User: The target is the DUF2922 domain-containing protein from Dialister, possibly one domain of a longer chain, and the binder is a nanobody. Residues are counted straight along each chain.

Target sequence: MAKKLQLVFKTAANTTSTVSIENAKEDLTLDEAKTAAAKILPVLTTKSGVEVISFEKAVLTTTTQEVLE

Starting nanobody: QVQLAETGGGLVQPGGARTLSCAASESIASMYMIGWYRQAPGKPRELVAEILKDVSIRYGDSLKGRFTISRDNAANTVNLQMNNLAPEDTALYYCNALEESDDDYYLYWGQGTQVTVSS

The structures here are computed, and the outcomes are computed interface predictions too, not measured affinities. Step 1 changes CDR3 residue Y105 to glutamate, Y105E. How does it fare against the starting design?

Reply: Y105E is predicted to impair binding, so the starting design remains the incumbent. Neither version has a placement on the target that can be trusted, so there are no reliable contacts to compare. The change swaps a large aromatic ring for a shorter, negatively charged side chain, but the structures can't say why that costs anything.

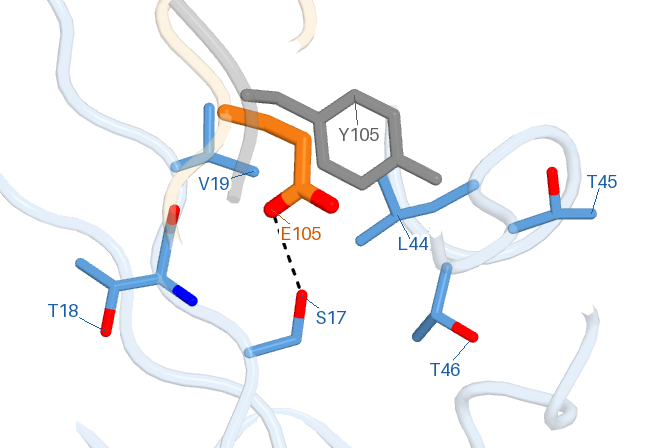
Close-up of Y105E, with the old side chain gray, the new one orange and target residues S17, T18, V19, L44, T45 and T46 blue. Dashes in these pictures mark polar contacts in a single prediction; the text counts only contacts that most of the models share.

User: Step 2 stays in CDR3 and reverses a charge: E100R. What happens?

Reply: E100R is predicted to improve binding, and it becomes the new incumbent. E100 has no dependable contacts to describe, because the starting design isn't placed with confidence. In the new model, the R100 side chain hydrogen-bonds to the target's backbone at T45 and T46 and lies against T46 and K47. A likely reason is that arginine is long and can form several hydrogen bonds at once, which suits an exposed stretch of backbone. Its positive charge beside the target's K47 evidently doesn't rule it out.

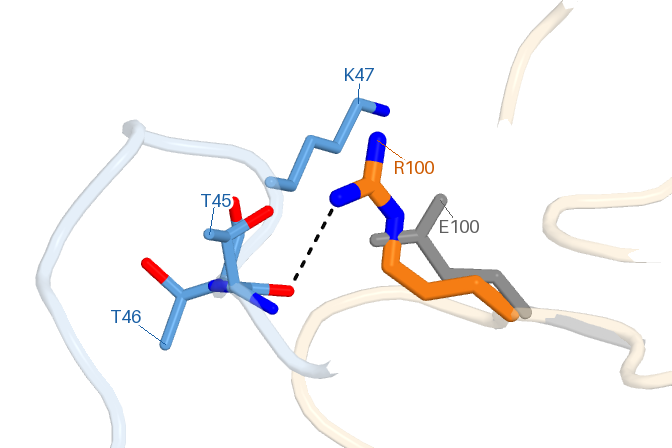
Close-up of E100R beside target residues T45, T46 and K47.

User: Step 3, on the design carrying R100, is L107I, near the end of CDR3. The two side chains are equal in size and equally greasy. Does the change matter?

Reply: By a wide margin, L107I is predicted to diminish binding, and the incumbent keeps L107. That leucine pairs backbone to backbone with the target's S20, while its side chain rests on I21. With isoleucine, the model no longer gives a reliable placement, so the replacement's own contacts can't be read. Isoleucine branches closer to the backbone than leucine does, and that difference in shape may be what this spot doesn't tolerate.

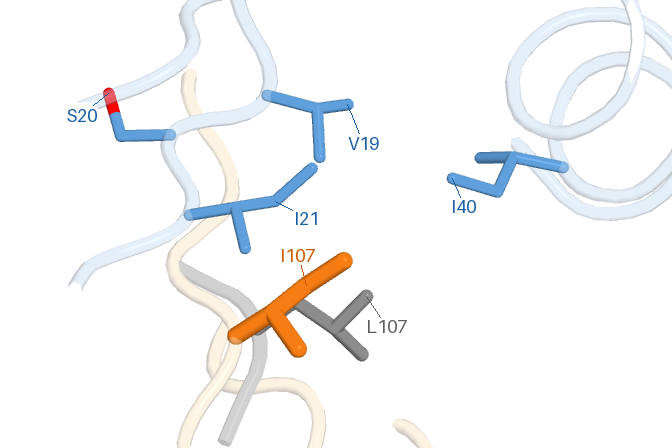
Close-up of L107I with target residues V19, S20, I21 and I40.

User: Step 4 changes the neighboring CDR3 residue, Y106Q, replacing an aromatic ring with a polar amide. What is the prediction?

Reply: Y106Q is predicted to leave binding about where it was, so the incumbent keeps Y106. The tyrosine lies against the target's S20. Glutamine does the same and adds a side-chain hydrogen bond to the S20 backbone. That extra bond brings no visible gain, perhaps because the ring's larger surface is worth about as much.

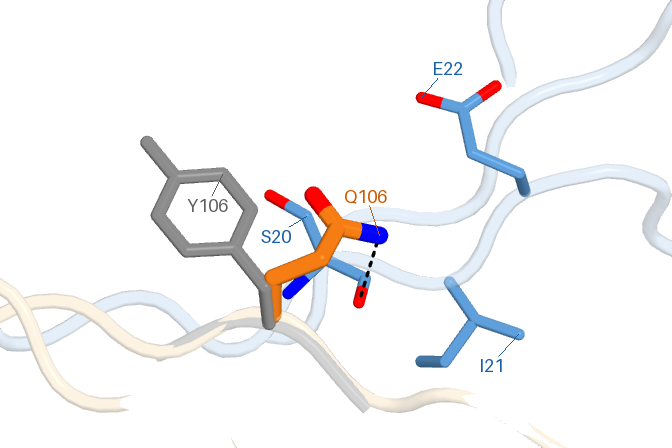
Close-up of Y106Q near target residues S20, I21 and E22.

User: Step 5 returns to position 105 with Y105F, which removes only the ring's hydroxyl. How does it compare with the incumbent?

Reply: Y105F is predicted to boost binding strongly, and F105 joins R100 in the new incumbent. Y105 pairs through its backbone with T18 and S20 on a target strand, packs against V19 and L44, and uses its side chain to hydrogen-bond to the T45 backbone. F105 keeps the pairing and the packing but loses that last bond. Y32 in CDR1 also loses a hydrogen bond to T45. Elsewhere, L98 now packs on I40, and D102 pairs backbone to backbone with K47. One inference is that a fully nonpolar ring suits greasy V19 and L44 better than one carrying a hydroxyl.

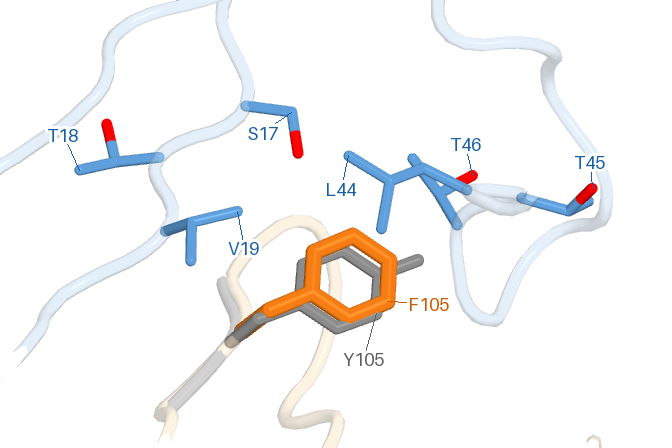
Close-up of Y105F with target residues S17, T18, V19, L44, T45 and T46.

User: Step 6 moves to CDR1 with M33L, one nonpolar side chain for another. Is there any effect?

Reply: No real difference is predicted for binding with M33L, and the incumbent retains M33. Both methionine and leucine make only light contact with the target's V43. In the variant, L52 in CDR2 also stops packing on V43, without a clear cost. The likely reason for the tie is that two similar greasy side chains are trading places at the edge of the interface.

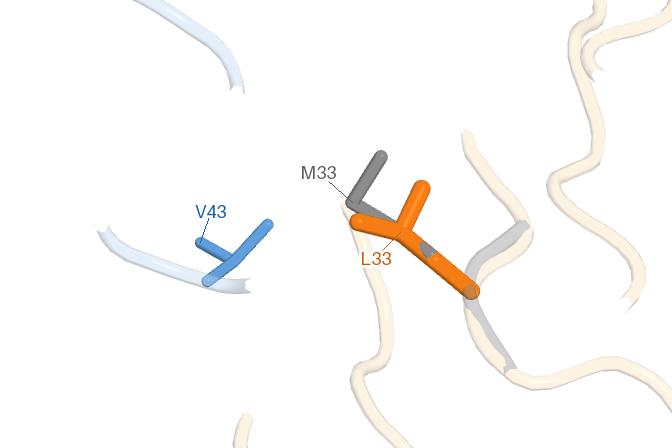
Close-up of M33L beside target residue V43.

User: Step 7 is R100E, which puts the original glutamate back at position 100, now with F105 present. Where does that land?

Reply: R100E is predicted to impair binding, so R100 stays in the incumbent. Arginine's side chain bonds to the T45 and T46 backbone and packs on T46 and K47. Glutamate keeps the packing but has a side-chain bond only to the K47 backbone. Around it, R58 comes to rest on V43 and D103 gains side-chain bonds to the backbone of K47 and S48, while L98 leaves I40 and D102 loses its backbone pairing with K47. An acid near a lysine might sound favorable, yet the shorter glutamate probably can't replace arginine's hold on T45 and T46.

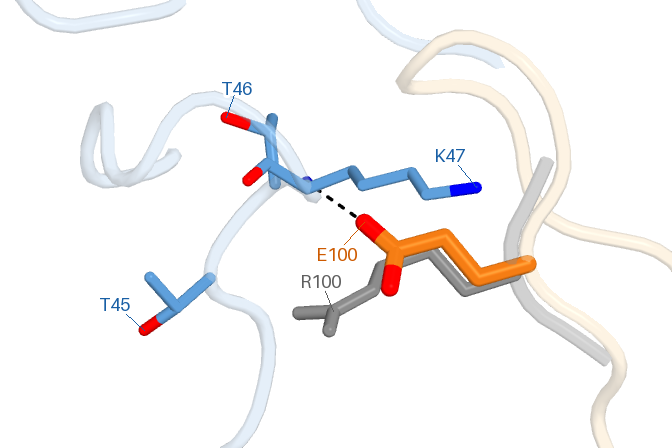
Close-up of R100E with target residues T45, T46 and K47.

User: Step 8 is Y32L in CDR1, replacing a large aromatic that can hydrogen-bond with a smaller, purely greasy residue. Better or worse?

Reply: Y32L is predicted to improve binding, and the incumbent now carries R100, F105 and L32. On paper the position itself gives up a lot: Y32 hydrogen-bonds through its side chain to the backbone of V43 and T45 and packs on V43 and L44, whereas L32 only grazes V43 and T45. The gain appears in CDR3, where the D103 side chain now bonds to the backbone of K47 and S48 and to the S48 side chain. Those new bonds may outweigh the lost ones, though the contacts don't show why a leucine at 32 brings them about.

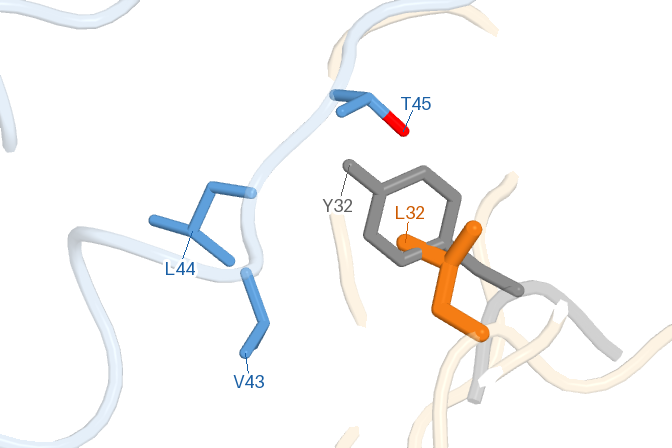
Close-up of Y32L with target residues V43, L44 and T45.

User: Step 9 is D102G in CDR3, which removes a charged side chain altogether. What does that do?

Reply: Binding is predicted to hold about level with D102G, and the incumbent keeps D102. Aspartate pairs with the target's K47 backbone to backbone, and glycine makes the same pairing. Since that contact doesn't involve the side chain, it makes sense that losing the side chain changes little.

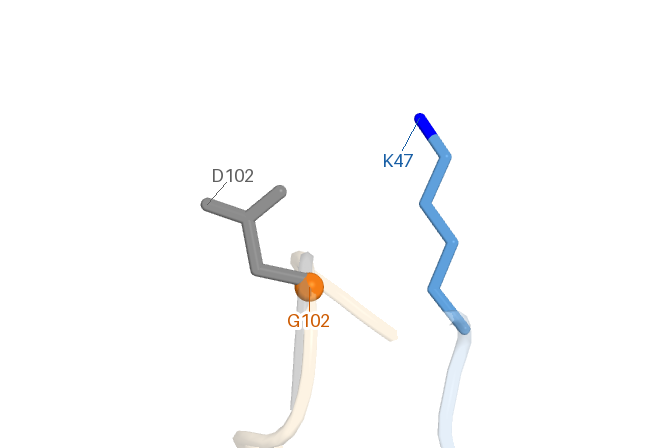
Close-up of D102G beside target residue K47.

User: Step 10 tries Y106Q again, this time with F105 and L32 in place. Does the new background alter the result?

Reply: It doesn't: Y106Q is again predicted to make no real difference to binding, and Y106 stays. The contacts repeat as well. Tyrosine packs on S20, while glutamine packs there and also hydrogen-bonds through its side chain to the S20 backbone. Ring and amide again look like a fair exchange.

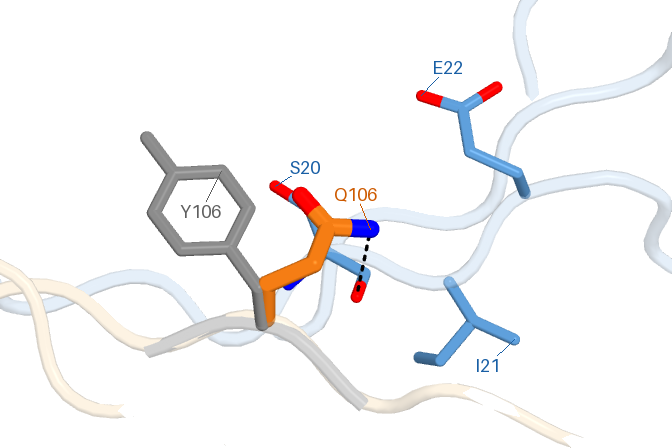
Close-up of Y106Q in the newer design, near target residues S20, I21 and E22.

User: Step 11 is A29S in CDR1, a small residue gaining a hydroxyl. What is the outcome?

Reply: A29S is predicted to leave binding essentially unchanged, so the incumbent keeps A29. Neither alanine nor serine makes a lasting contact with the target. A small change away from the interface would be expected to matter little.

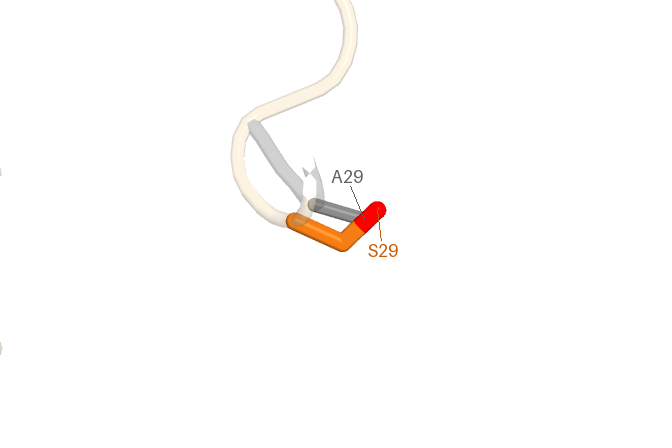
Close-up of A29S, with no target residue near enough to be drawn.

User: Step 12 is F105Y, restoring the hydroxyl at position 105 in the current design. How does it do?

Reply: F105Y is predicted to diminish binding severely, and F105 stays. Phenylalanine packs on V19, L44, T45 and T46. Tyrosine packs on S17, V19, L44 and T45, keeps the backbone pairing with T18 and S20, and gains a side-chain bond to the T45 backbone. R100 also gains a bond to the T45 side chain. Against that, L98 leaves I40, D102 loses its pairing with K47, and D103 loses its bond to the S48 backbone. As in step 5, the hydroxyl's extra hydrogen bond doesn't seem to repay the cost of a polar group on this largely greasy patch.

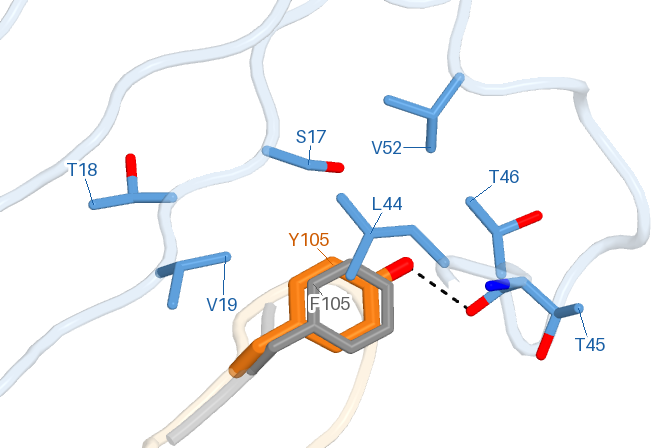
Close-up of F105Y with target residues S17, T18, V19, L44, T45, T46 and V52.

User: Step 13 puts an aromatic at position 100: R100Y. Can a ring do arginine's job there?

Reply: Not according to the model: R100Y is predicted to impair binding badly, and the incumbent keeps R100. The arginine holds the T45 and T46 backbone through side-chain hydrogen bonds and packs on T46 and K47. The tyrosine version has no placement firm enough to read contacts from. Tyrosine has a single hydroxyl and no charge, so it probably can't match arginine's several hydrogen bonds.

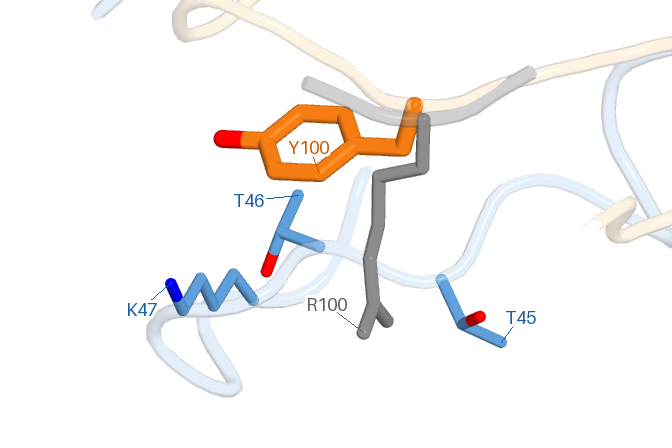
Close-up of R100Y, laid onto the earlier design's pose, with target residues T45, T46 and K47.

User: Step 14 is F105N, a small polar amide in place of the ring. What is predicted?

Reply: F105N is predicted to diminish binding by a large margin, so F105 remains. Asparagine isn't short of contacts. It keeps the backbone pairing with T18 and S20, touches V19 and L44, and adds side-chain bonds to S17 and to the T18 backbone. It no longer packs on T45 or T46, however. Nearby, L32 packs on L44, and R100 now packs on T45 and bonds to its side chain instead of its backbone. L98 loses I40, and D102 loses its pairing with K47. The likeliest reason is that a small polar group can't replace the greasy surface of a phenyl ring.

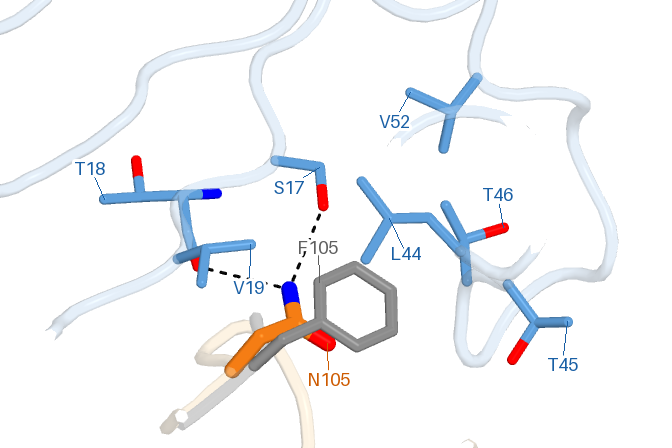
Close-up of F105N with target residues S17, T18, V19, L44, T45, T46 and V52.

User: Step 15 is D103E in CDR3, which keeps the negative charge but makes the side chain longer. Does the extra length help?

Reply: It doesn't: D103E is predicted to impair binding, and D103 stays. Both residues bond to S17 through their own backbone, pack on T46, and reach the side chain and backbone of S48. Glutamate adds a bond to the T46 side chain but loses aspartate's bond to the K47 backbone. D102 gains a salt bridge with K47, while L98 no longer packs on I40. With the charge unchanged, the added length is the probable culprit.

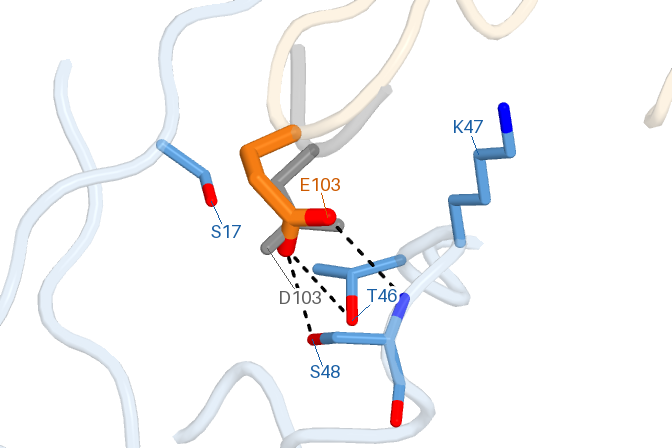
Close-up of D103E with target residues S17, T46, K47 and S48.

User: Step 16 is R100W, the largest aromatic at position 100. How does it compare?

Reply: R100W is predicted to impair binding heavily, and R100 is retained. As with tyrosine, the model offers no placement solid enough to give contacts for W100, while R100 keeps its side-chain bonds to the T45 and T46 backbone and its packing on T46 and K47. Tryptophan is bulky, uncharged and poor in hydrogen-bonding groups, so it is an unlikely stand-in for arginine.

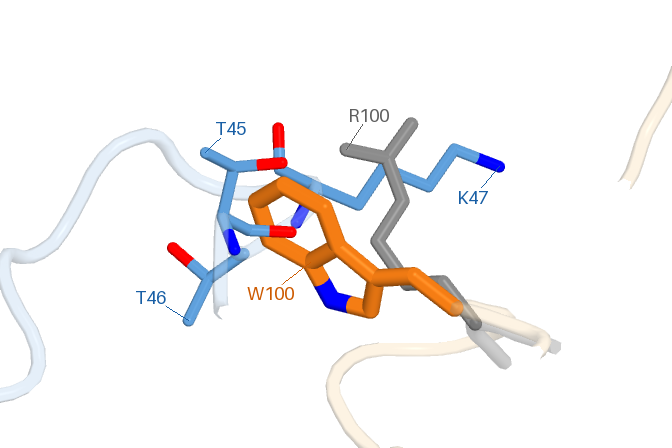
Close-up of R100W, laid onto the earlier design's pose, with target residues T45, T46 and K47.

User: Which design is the best overall, and how does it compare with the start?

Reply: The best is the incumbent from step 8, which carries E100R, Y105F and Y32L. It is predicted to bind far better than the starting design, and its modelled interface is now a confident one.

Final nanobody: QVQLAETGGGLVQPGGARTLSCAASESIASMLMIGWYRQAPGKPRELVAEILKDVSIRYGDSLKGRFTISRDNAANTVNLQMNNLAPEDTALYYCNALERSDDDFYLYWGQGTQVTVSS

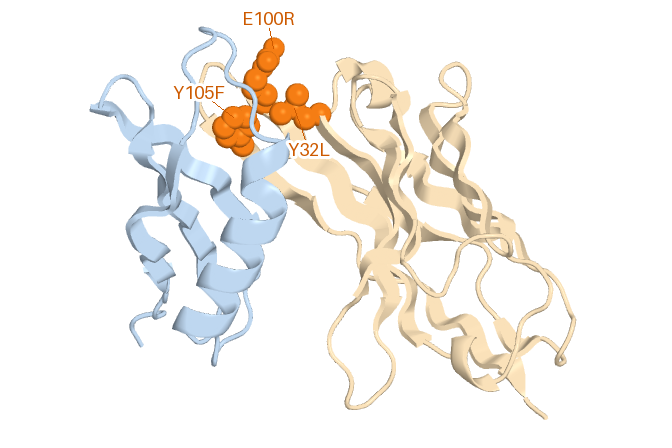
The whole final complex, with the target pale blue, the binder pale orange and the side chains that differ from the start shown as orange spheres.

User: What does this target want from a binder?

Reply: The predictions favor a CDR3 that lies along the target's strand from S17 to I21 and also grips the loop from L44 to S48. Position 105 needs a large, fully nonpolar ring: phenylalanine beats tyrosine and asparagine, even though both of those gain hydrogen bonds. Position 100 favors arginine, whose side chain holds the T45 and T46 backbone; glutamate, tyrosine and tryptophan all do worse. Position 103 favors a short acid, since aspartate outdoes glutamate. Position 107 favors leucine over branched isoleucine, the only alternative tried.

Other positions are more forgiving. At 102 the useful contact comes from the backbone, so glycine serves as well as aspartate. At 106 tyrosine and glutamine tie in both backgrounds, and 29 and 33 accept the small changes tried. Leucine at 32 is favored over tyrosine, but that rests on one comparison, and its benefit seems to come indirectly. L98 packs on I40 in the best design and loses that contact in several weaker variants, but it is never changed itself, so its own importance remains open.

What to avoid, then, is a polar group on the greasy patch at 105, an acid or an aromatic at 100, and extra length at 103. Counting hydrogen bonds is also a poor guide here: several variants gain them and are still predicted to bind less well.